Target: DUF6922 domain-containing protein from Candidatus Berkelbacteria.

Target sequence: MKRISKIHLEQGDNPVMPSYLKRYFWDIDFSKLDPDKYSTYVIERILDLGDVDAIKWLFDKYSKYEIKETVKNTRRLSKKSLNYWLIVLDLEPWRQQALARKQNAIWNY

Starting minibinder sequence: MSKYEQALKLYNETVEKAKKSGDLKEIIKLFANLFRRIDNLIDEVANAKKYDEEEYKRLMDLFIEAPFVFGEFLEEFQ

The predicted pose of the binder on its target:
């Protein structure tokens, strides 16, 4: 019987993302999610929904700079999450621009 | 005192002041100061001549955990 390689994925596993993150990515095939290719999507989803362990993984996987840049430019974070992360990441100079994007995306009726 | 111990002391002081405040704007300012100070300490460790990975990880853990405590205060003032 052949040896199964150390990189062989278990059902539903991702080669680089811990399995406990799967619950945040219900709308796609988690086993095929590439966090380097889809960094903005992964960062936004975890900042919006993640628990403390998910956030720890996020800051280990991505630089503070890349996470801060995502928050500065996002159209996808909830308003509550956006307000929260602008405070935590010390991004107050960007607050008015970021909130204006949320209002334009929702408001114009 | 290590940079982690400095950050932890400031964190504990921030939480104690927030408990006594009763003013949401003051609590936001207290935690915003805390986050900025920890972020600066992380940058100092990351850029130090001799990189201390364990201190970086401890500071980063605190930087990530402290916001969840801030969130609890925000919920209690809703």
């Amino acid at each position: 019987m052949k040896r199964i390689s150390k990189i062989h994925l278990e059902q539903g596993d991702n080669p680089v993302m811990p399995s406990y993150l799967k619950r945040y990515f219900w709308d796609i095939d988690f086993s095929k999610l590439d966090p380097d290719k889809y960094s903005t999507y992964v960062i936004e989803r975890i900042l919006d929904l993640g628990d403390v362990d998910a956030i720890k993984w996020l800051f280990d996987k991505y630089s503070k700079y890349e996470i801060k840049e995502t928050v500065k430019n996002t159209r996808r974070l909830s308003k509550k999450s956006l307000n929260y992360w602008l405070i935590v990441l010390d991004l107050e100079p960007w607050r008015q621009q970021a909130l204006a994007r949320k209002q334009n995306a929702i408001w114009n009726y | 005192m290590s940079k982690y111990e400095q950050a932890l002391k400031l964190y504990n002081e921030t939480v104690e002041k927030a408990k006594k405040s009763g003013d949401l704007k003051e609590i936001i300012k207290l935690f915003a100061n805390l986050f900025r100070r920890i972020d600066n300490l992380i940058d100092e460790v990351a850029n130090a001549k001799k990189y201390d990975e364990e201190e970086y990880k401890r500071l980063m853990d605190l930087f990530i955990e402290a916001p969840f405590v801030f969130g609890e205060f925000l919920e209690e003032f809703q």

Every structure and outcome here came from computation, and no binding was measured.

## Variant 1: Ile64Phe/Gly71Leu

Ile64Phe/Gly71Leu, in the binder's third helix, scored far below the starting design. Ile64 had rested against the target's Ile55, Lys56 and Phe59, while Gly71 only grazed the target's Tyr84. With both enlarged, the binder could not be placed reliably. Crowding was a plausible cause, though either mutation could have been responsible.

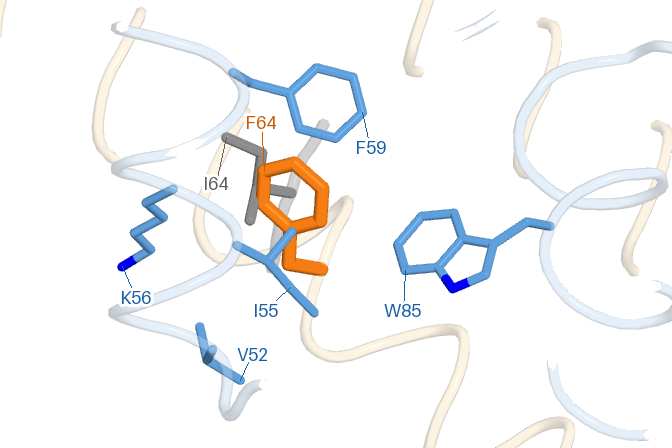
Ile64Phe near target Val52, Ile55, Lys56, Phe59 and Trp85, with the old side chain in gray, the new one in orange and target residues in blue. Dashes in these pictures mark polar contacts in a single prediction; the discussion ignores those that don't recur across predictions.

## Variant 2: Phe70Gly

Phe70Gly, also in helix 3, was predicted to weaken binding greatly. The phenyl ring had lain against the target's Tyr84 and Ile87, and without it no dependable complex emerged. Glycine offers no side chain to cover these residues and also tends to destabilize helices.

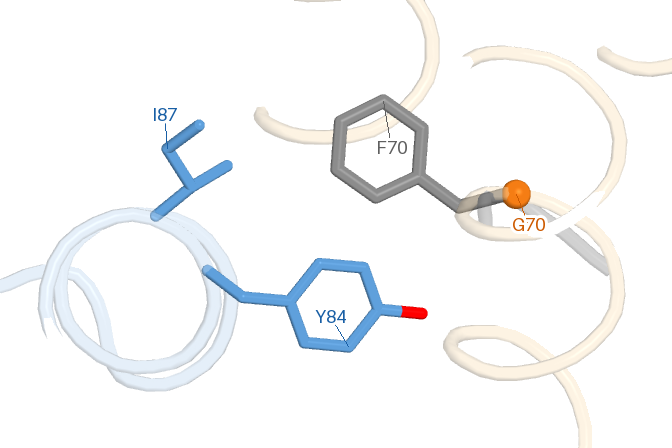
Phe70Gly beside the target's Tyr84 and Ile87.

## Variant 3: Phe63Leu

Phe63Leu ranked far lower than the starting design, which remained the current lead. From helix 3, Phe63 had touched the target's Phe59 and Leu89, whereas the leucine variant's position on the target was uncertain. Since leucine is also hydrophobic, the ring's size or flat shape probably mattered.

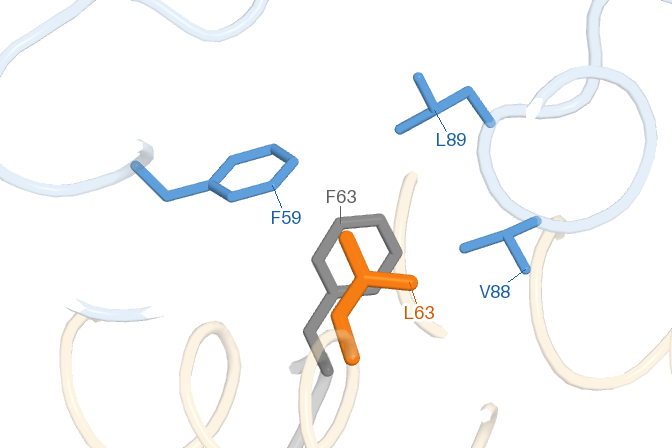
Phe63Leu with target residues Phe59, Val88 and Leu89.

## Variant 4: Phe68Met

Phe68Met underperformed the current lead in silico. Phe68, in helix 3, had covered the target's Asp51, Val52 and Ile55 and formed a backbone hydrogen bond to its Tyr84. Methionine kept only the contact with Val52, suggesting that a narrow, flexible chain covered this patch less well than a broad ring.

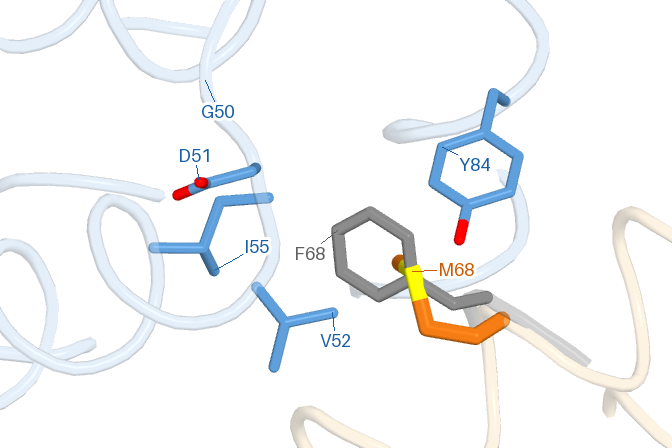
Phe68Met among the target's Gly50, Asp51, Val52, Ile55 and Tyr84.

## Variant 5: Phe70Asn

With Phe70Asn, the binder was far inferior by the score. The ring that had met the target's Tyr84 and Ile87 became a short polar amide, and the model settled on no trustworthy arrangement. Asparagine, like glycine, lacks hydrophobic bulk and suits helices poorly, so either shortcoming could have explained both results.

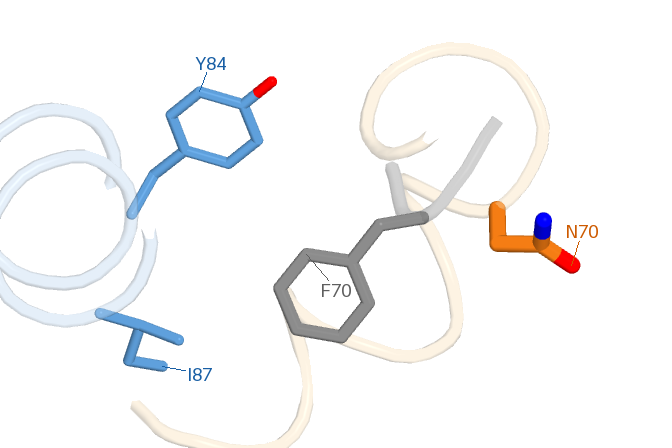
Phe70Asn next to Tyr84 and Ile87 of the target.

## Variant 6: Arg36Tyr

Arg36Tyr, in the binder's second helix, scored below the current lead. Arginine had lain against Asp90, in a target loop, and formed a salt bridge with it. The uncharged tyrosine hardly reached the aspartate, so the missing charge pair was the likely cost.

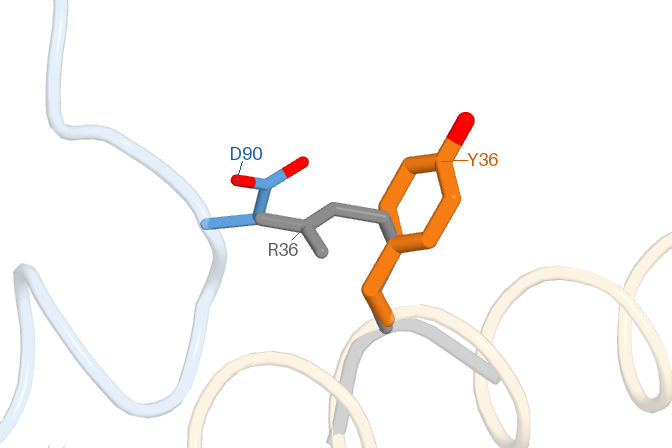
Arg36Tyr and the target's Asp90.

## Variant 7: Ile28Thr

Ile28Thr ranked about level with the current lead and was not carried forward. At this helix 2 position, both residues made contact with the target's Ile87. Threonine is smaller and more polar but shares isoleucine's branched shape, which was apparently enough.

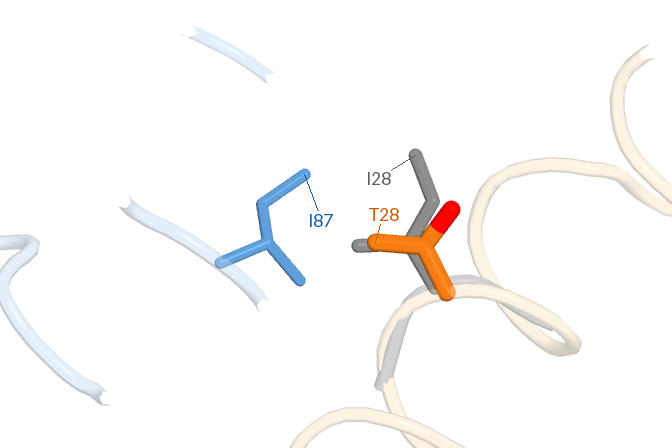
Ile28Thr alongside target Ile87.

## Variant 8: Phe35Met

The helix 2 mutation Phe35Met was predicted to weaken binding sharply. Phe35 had sat against the target's Ile87 and Val88, but the methionine variant could not be docked with confidence. As at binder positions 63 and 68, a nonaromatic hydrophobic residue seemed a poor substitute for the rigid ring.

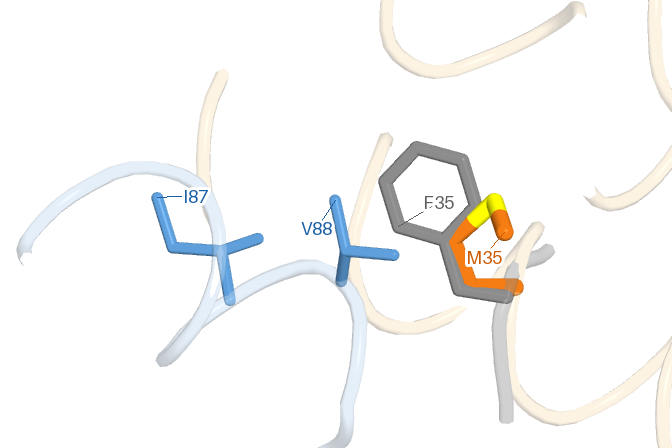
Phe35Met facing the target's Ile87 and Val88.

## Variant 9: Phe63Lys

Phe63Lys scored far below the current lead. It put a flexible, charged chain where the ring had met the target's Phe59 and Leu89, and no reliable complex was obtained. Burying a charge is costly, but leucine had fared about as badly, so loss of the ring may have been enough.

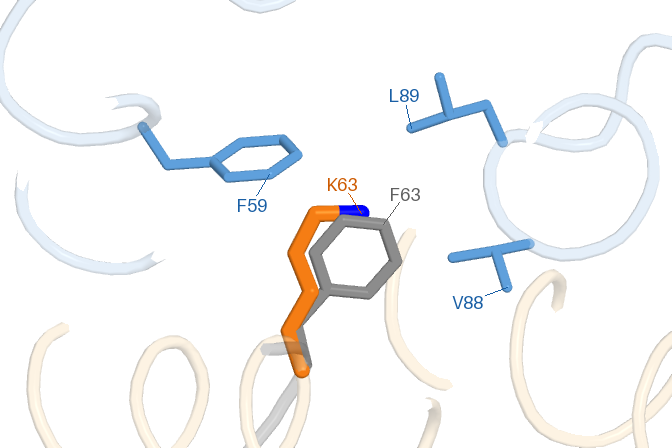
Phe63Lys near Phe59, Val88 and Leu89 of the target.

## Variant 10: Glu16Asp/Met60Gln

Glu16Asp/Met60Gln outperformed the starting design in silico and became the current lead. Binder position 16, in helix 1, had no lasting contact with the target before or after. In helix 3, Met60 had leaned on the target's Phe59, which Gln60 only brushed. These contacts did not explain the gain, and neither mutation was tested alone.

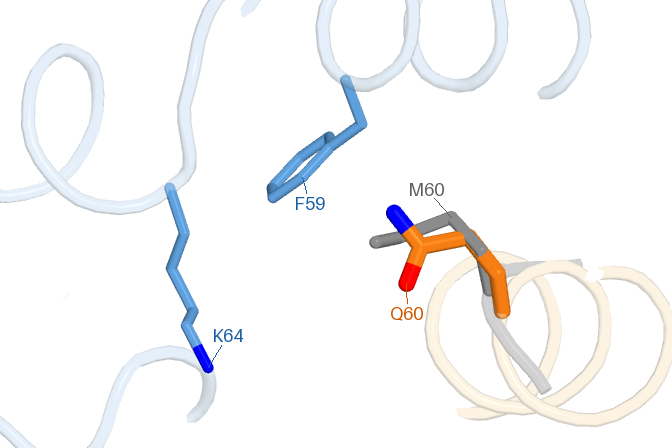
Met60Gln with the target's Phe59 and Lys64.

## Variant 11: Arg36Met/Asp61Asn

Arg36Met/Asp61Asn ranked lower than the new lead. Met36 gave up the salt bridge to the target's Asp90 and scarcely touched that residue. In helix 3, Asn61 settled against the target's Lys56, which Asp61 had only skimmed. Elsewhere, the backbone hydrogen bond from binder Phe68 to target Tyr84 disappeared. The result agreed with Arg36Tyr in favoring a positive charge opposite Asp90, although the two mutations' effects could not be separated.

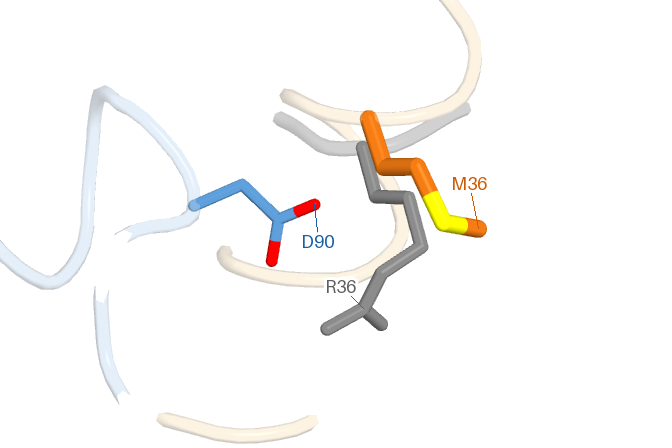
Arg36Met opposite target Asp90.

## Variant 12: Phe63Asn

By the score, Phe63Asn was inferior to the current lead. In that design Phe63 rested on the target's Leu89, while asparagine made no persistent contact. Binder Asp43 also lost its salt bridge to target Lys64, and binder Glu65 lost both its packing and its salt bridge with target Lys56. The ring may therefore have helped seat the binder as a whole. The drop was milder than with leucine or lysine, but those had been tested on a different lead.

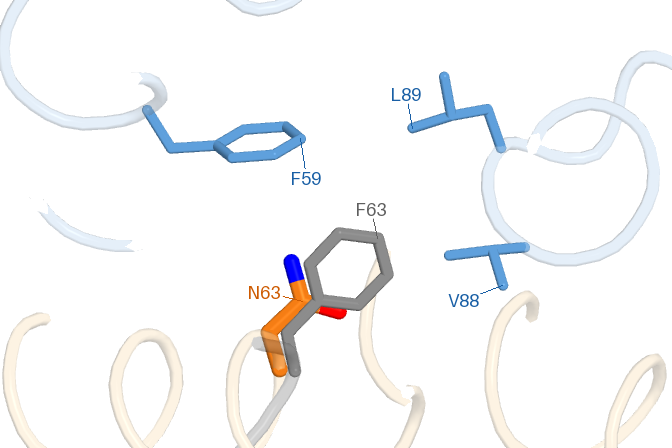
Phe63Asn beside target Phe59, Val88 and Leu89.

## Variant 13: Ala32Phe

Ala32Phe, in helix 2, underperformed the current lead by a wide margin in silico. Alanine had made only glancing contact with the target's Ile87, and with phenylalanine the binder's placement became uncertain. There was probably too little room for a ring.

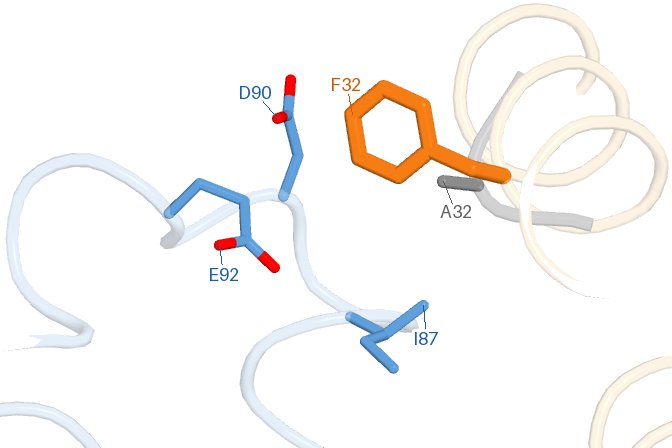
Ala32Phe near the target's Ile87, Asp90 and Glu92.

## Variant 14: Asp43Glu/Pro67Lys

Asp43Glu/Pro67Lys ranked far lower than the current lead. Asp43, in helix 2, had formed a salt bridge with the target's Lys64. Pro67, in helix 3, had nestled against the target's Tyr84 and Val88, with a backbone hydrogen bond to Tyr84. The variant yielded no convincing complex. Placing lysine's charge on a hydrophobic patch looked more disruptive than lengthening an acidic side chain, but neither change was isolated.

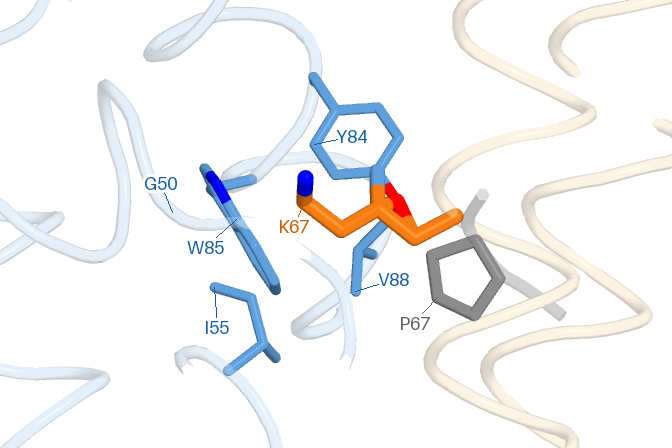
Pro67Lys among target residues Gly50, Ile55, Tyr84, Trp85 and Val88.

## Variant 15: Pro67Ile

Pro67Ile was predicted to strengthen binding greatly and became the current lead. Isoleucine kept proline's contacts with the target's Tyr84 and Val88, including the backbone hydrogen bond, and also reached its Phe59 and Trp85. Binder Phe63 and Phe70 gained contact with target Val88, as did binder Leu74 with target Tyr84. Meanwhile, binder Glu65 lost its packing and salt bridge with target Lys56, and binder Phe68 lost its backbone hydrogen bond to Tyr84.

The added hydrophobic contact may have helped. So may the removal of proline, which lacks the backbone NH needed for regular helical hydrogen bonding.

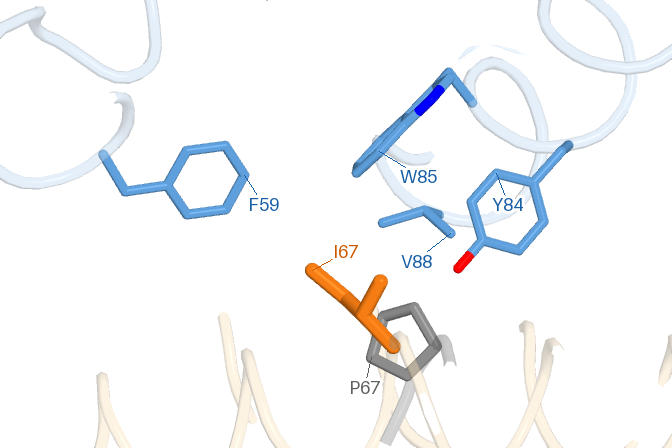
Pro67Ile with the target's Phe59, Tyr84, Trp85 and Val88.

## Variant 16: Ile67Ala

Ile67Ala scored above the isoleucine design and replaced it as the current lead. Alanine retained the backbone hydrogen bond to the target's Tyr84 and the contact with its Val88, but no longer packed against its Phe59, Tyr84 or Trp85. Binder Phe63 lost contact with target Phe59, and binder Leu74 with target Tyr84. In exchange, binder Asp61 came to rest on target Lys56, and binder Glu65 regained its salt bridge to that lysine.

Isoleucine's bulk was evidently unnecessary. A reading that fitted every variant here was that position 67 favored a nonpolar residue compatible with a regular helix, which alanine suits especially well.

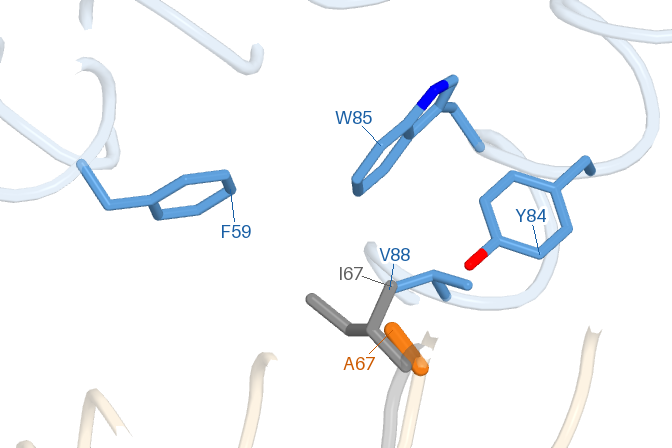
Ile67Ala against target Phe59, Tyr84, Trp85 and Val88.

## The final design

The best design overall came from variant 16 and carried Glu16Asp/Met60Gln/Pro67Ala relative to the start. It ranked far higher than the starting design, and its interface was predicted with confidence.

Final sequence: MSKYEQALKLYNETVDKAKKSGDLKEIIKLFANLFRRIDNLIDEVANAKKYDEEEYKRLQDLFIEAAFVFGEFLEEFQ

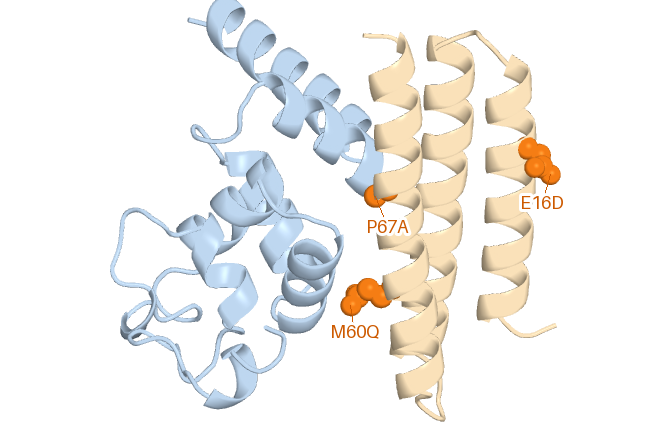
The final complex, with the target in pale blue, the binder in pale orange and side chains that differ from the start as orange spheres.

## What the target wants from a binder

The predictions favored hydrophobic cover of two helical stretches of the target, one around Val52, Ile55 and Phe59 and the other around Tyr84, Ile87 and Val88. In the final design, binder Phe35 and Phe63 met Val88, Phe70 met Tyr84, Ile87 and Val88, and Phe68 met Asp51, Val52 and Ile55. Every replacement tried for these phenylalanines ranked lower. Binder Ile64 lay against the target's Ile55, Lys56 and Phe59, while position 28 tolerated either isoleucine or threonine against its Ile87.

Complementary charges surrounded this core. Binder Arg36 paired with target Asp90, and both variants that removed it ranked lower. On the binder's side, Asp39 and Asp43 also paired with the target's Lys64, Glu65 with its Lys56, Glu75 with its Lys80 and Lys57 with its Asp60, while Gln60 hydrogen-bonded to the backbone of its Phe59. The individual value of these other polar contacts was not established.

At binder position 67, the predictions favored alanine over isoleucine, and both well over proline. They argued against removing the interface phenylalanines, neutralizing position 36 or placing a bulky ring at position 32. Lysine at 67 and extra bulk at 64 and 71 also looked unfavorable, though that evidence came only from paired mutations.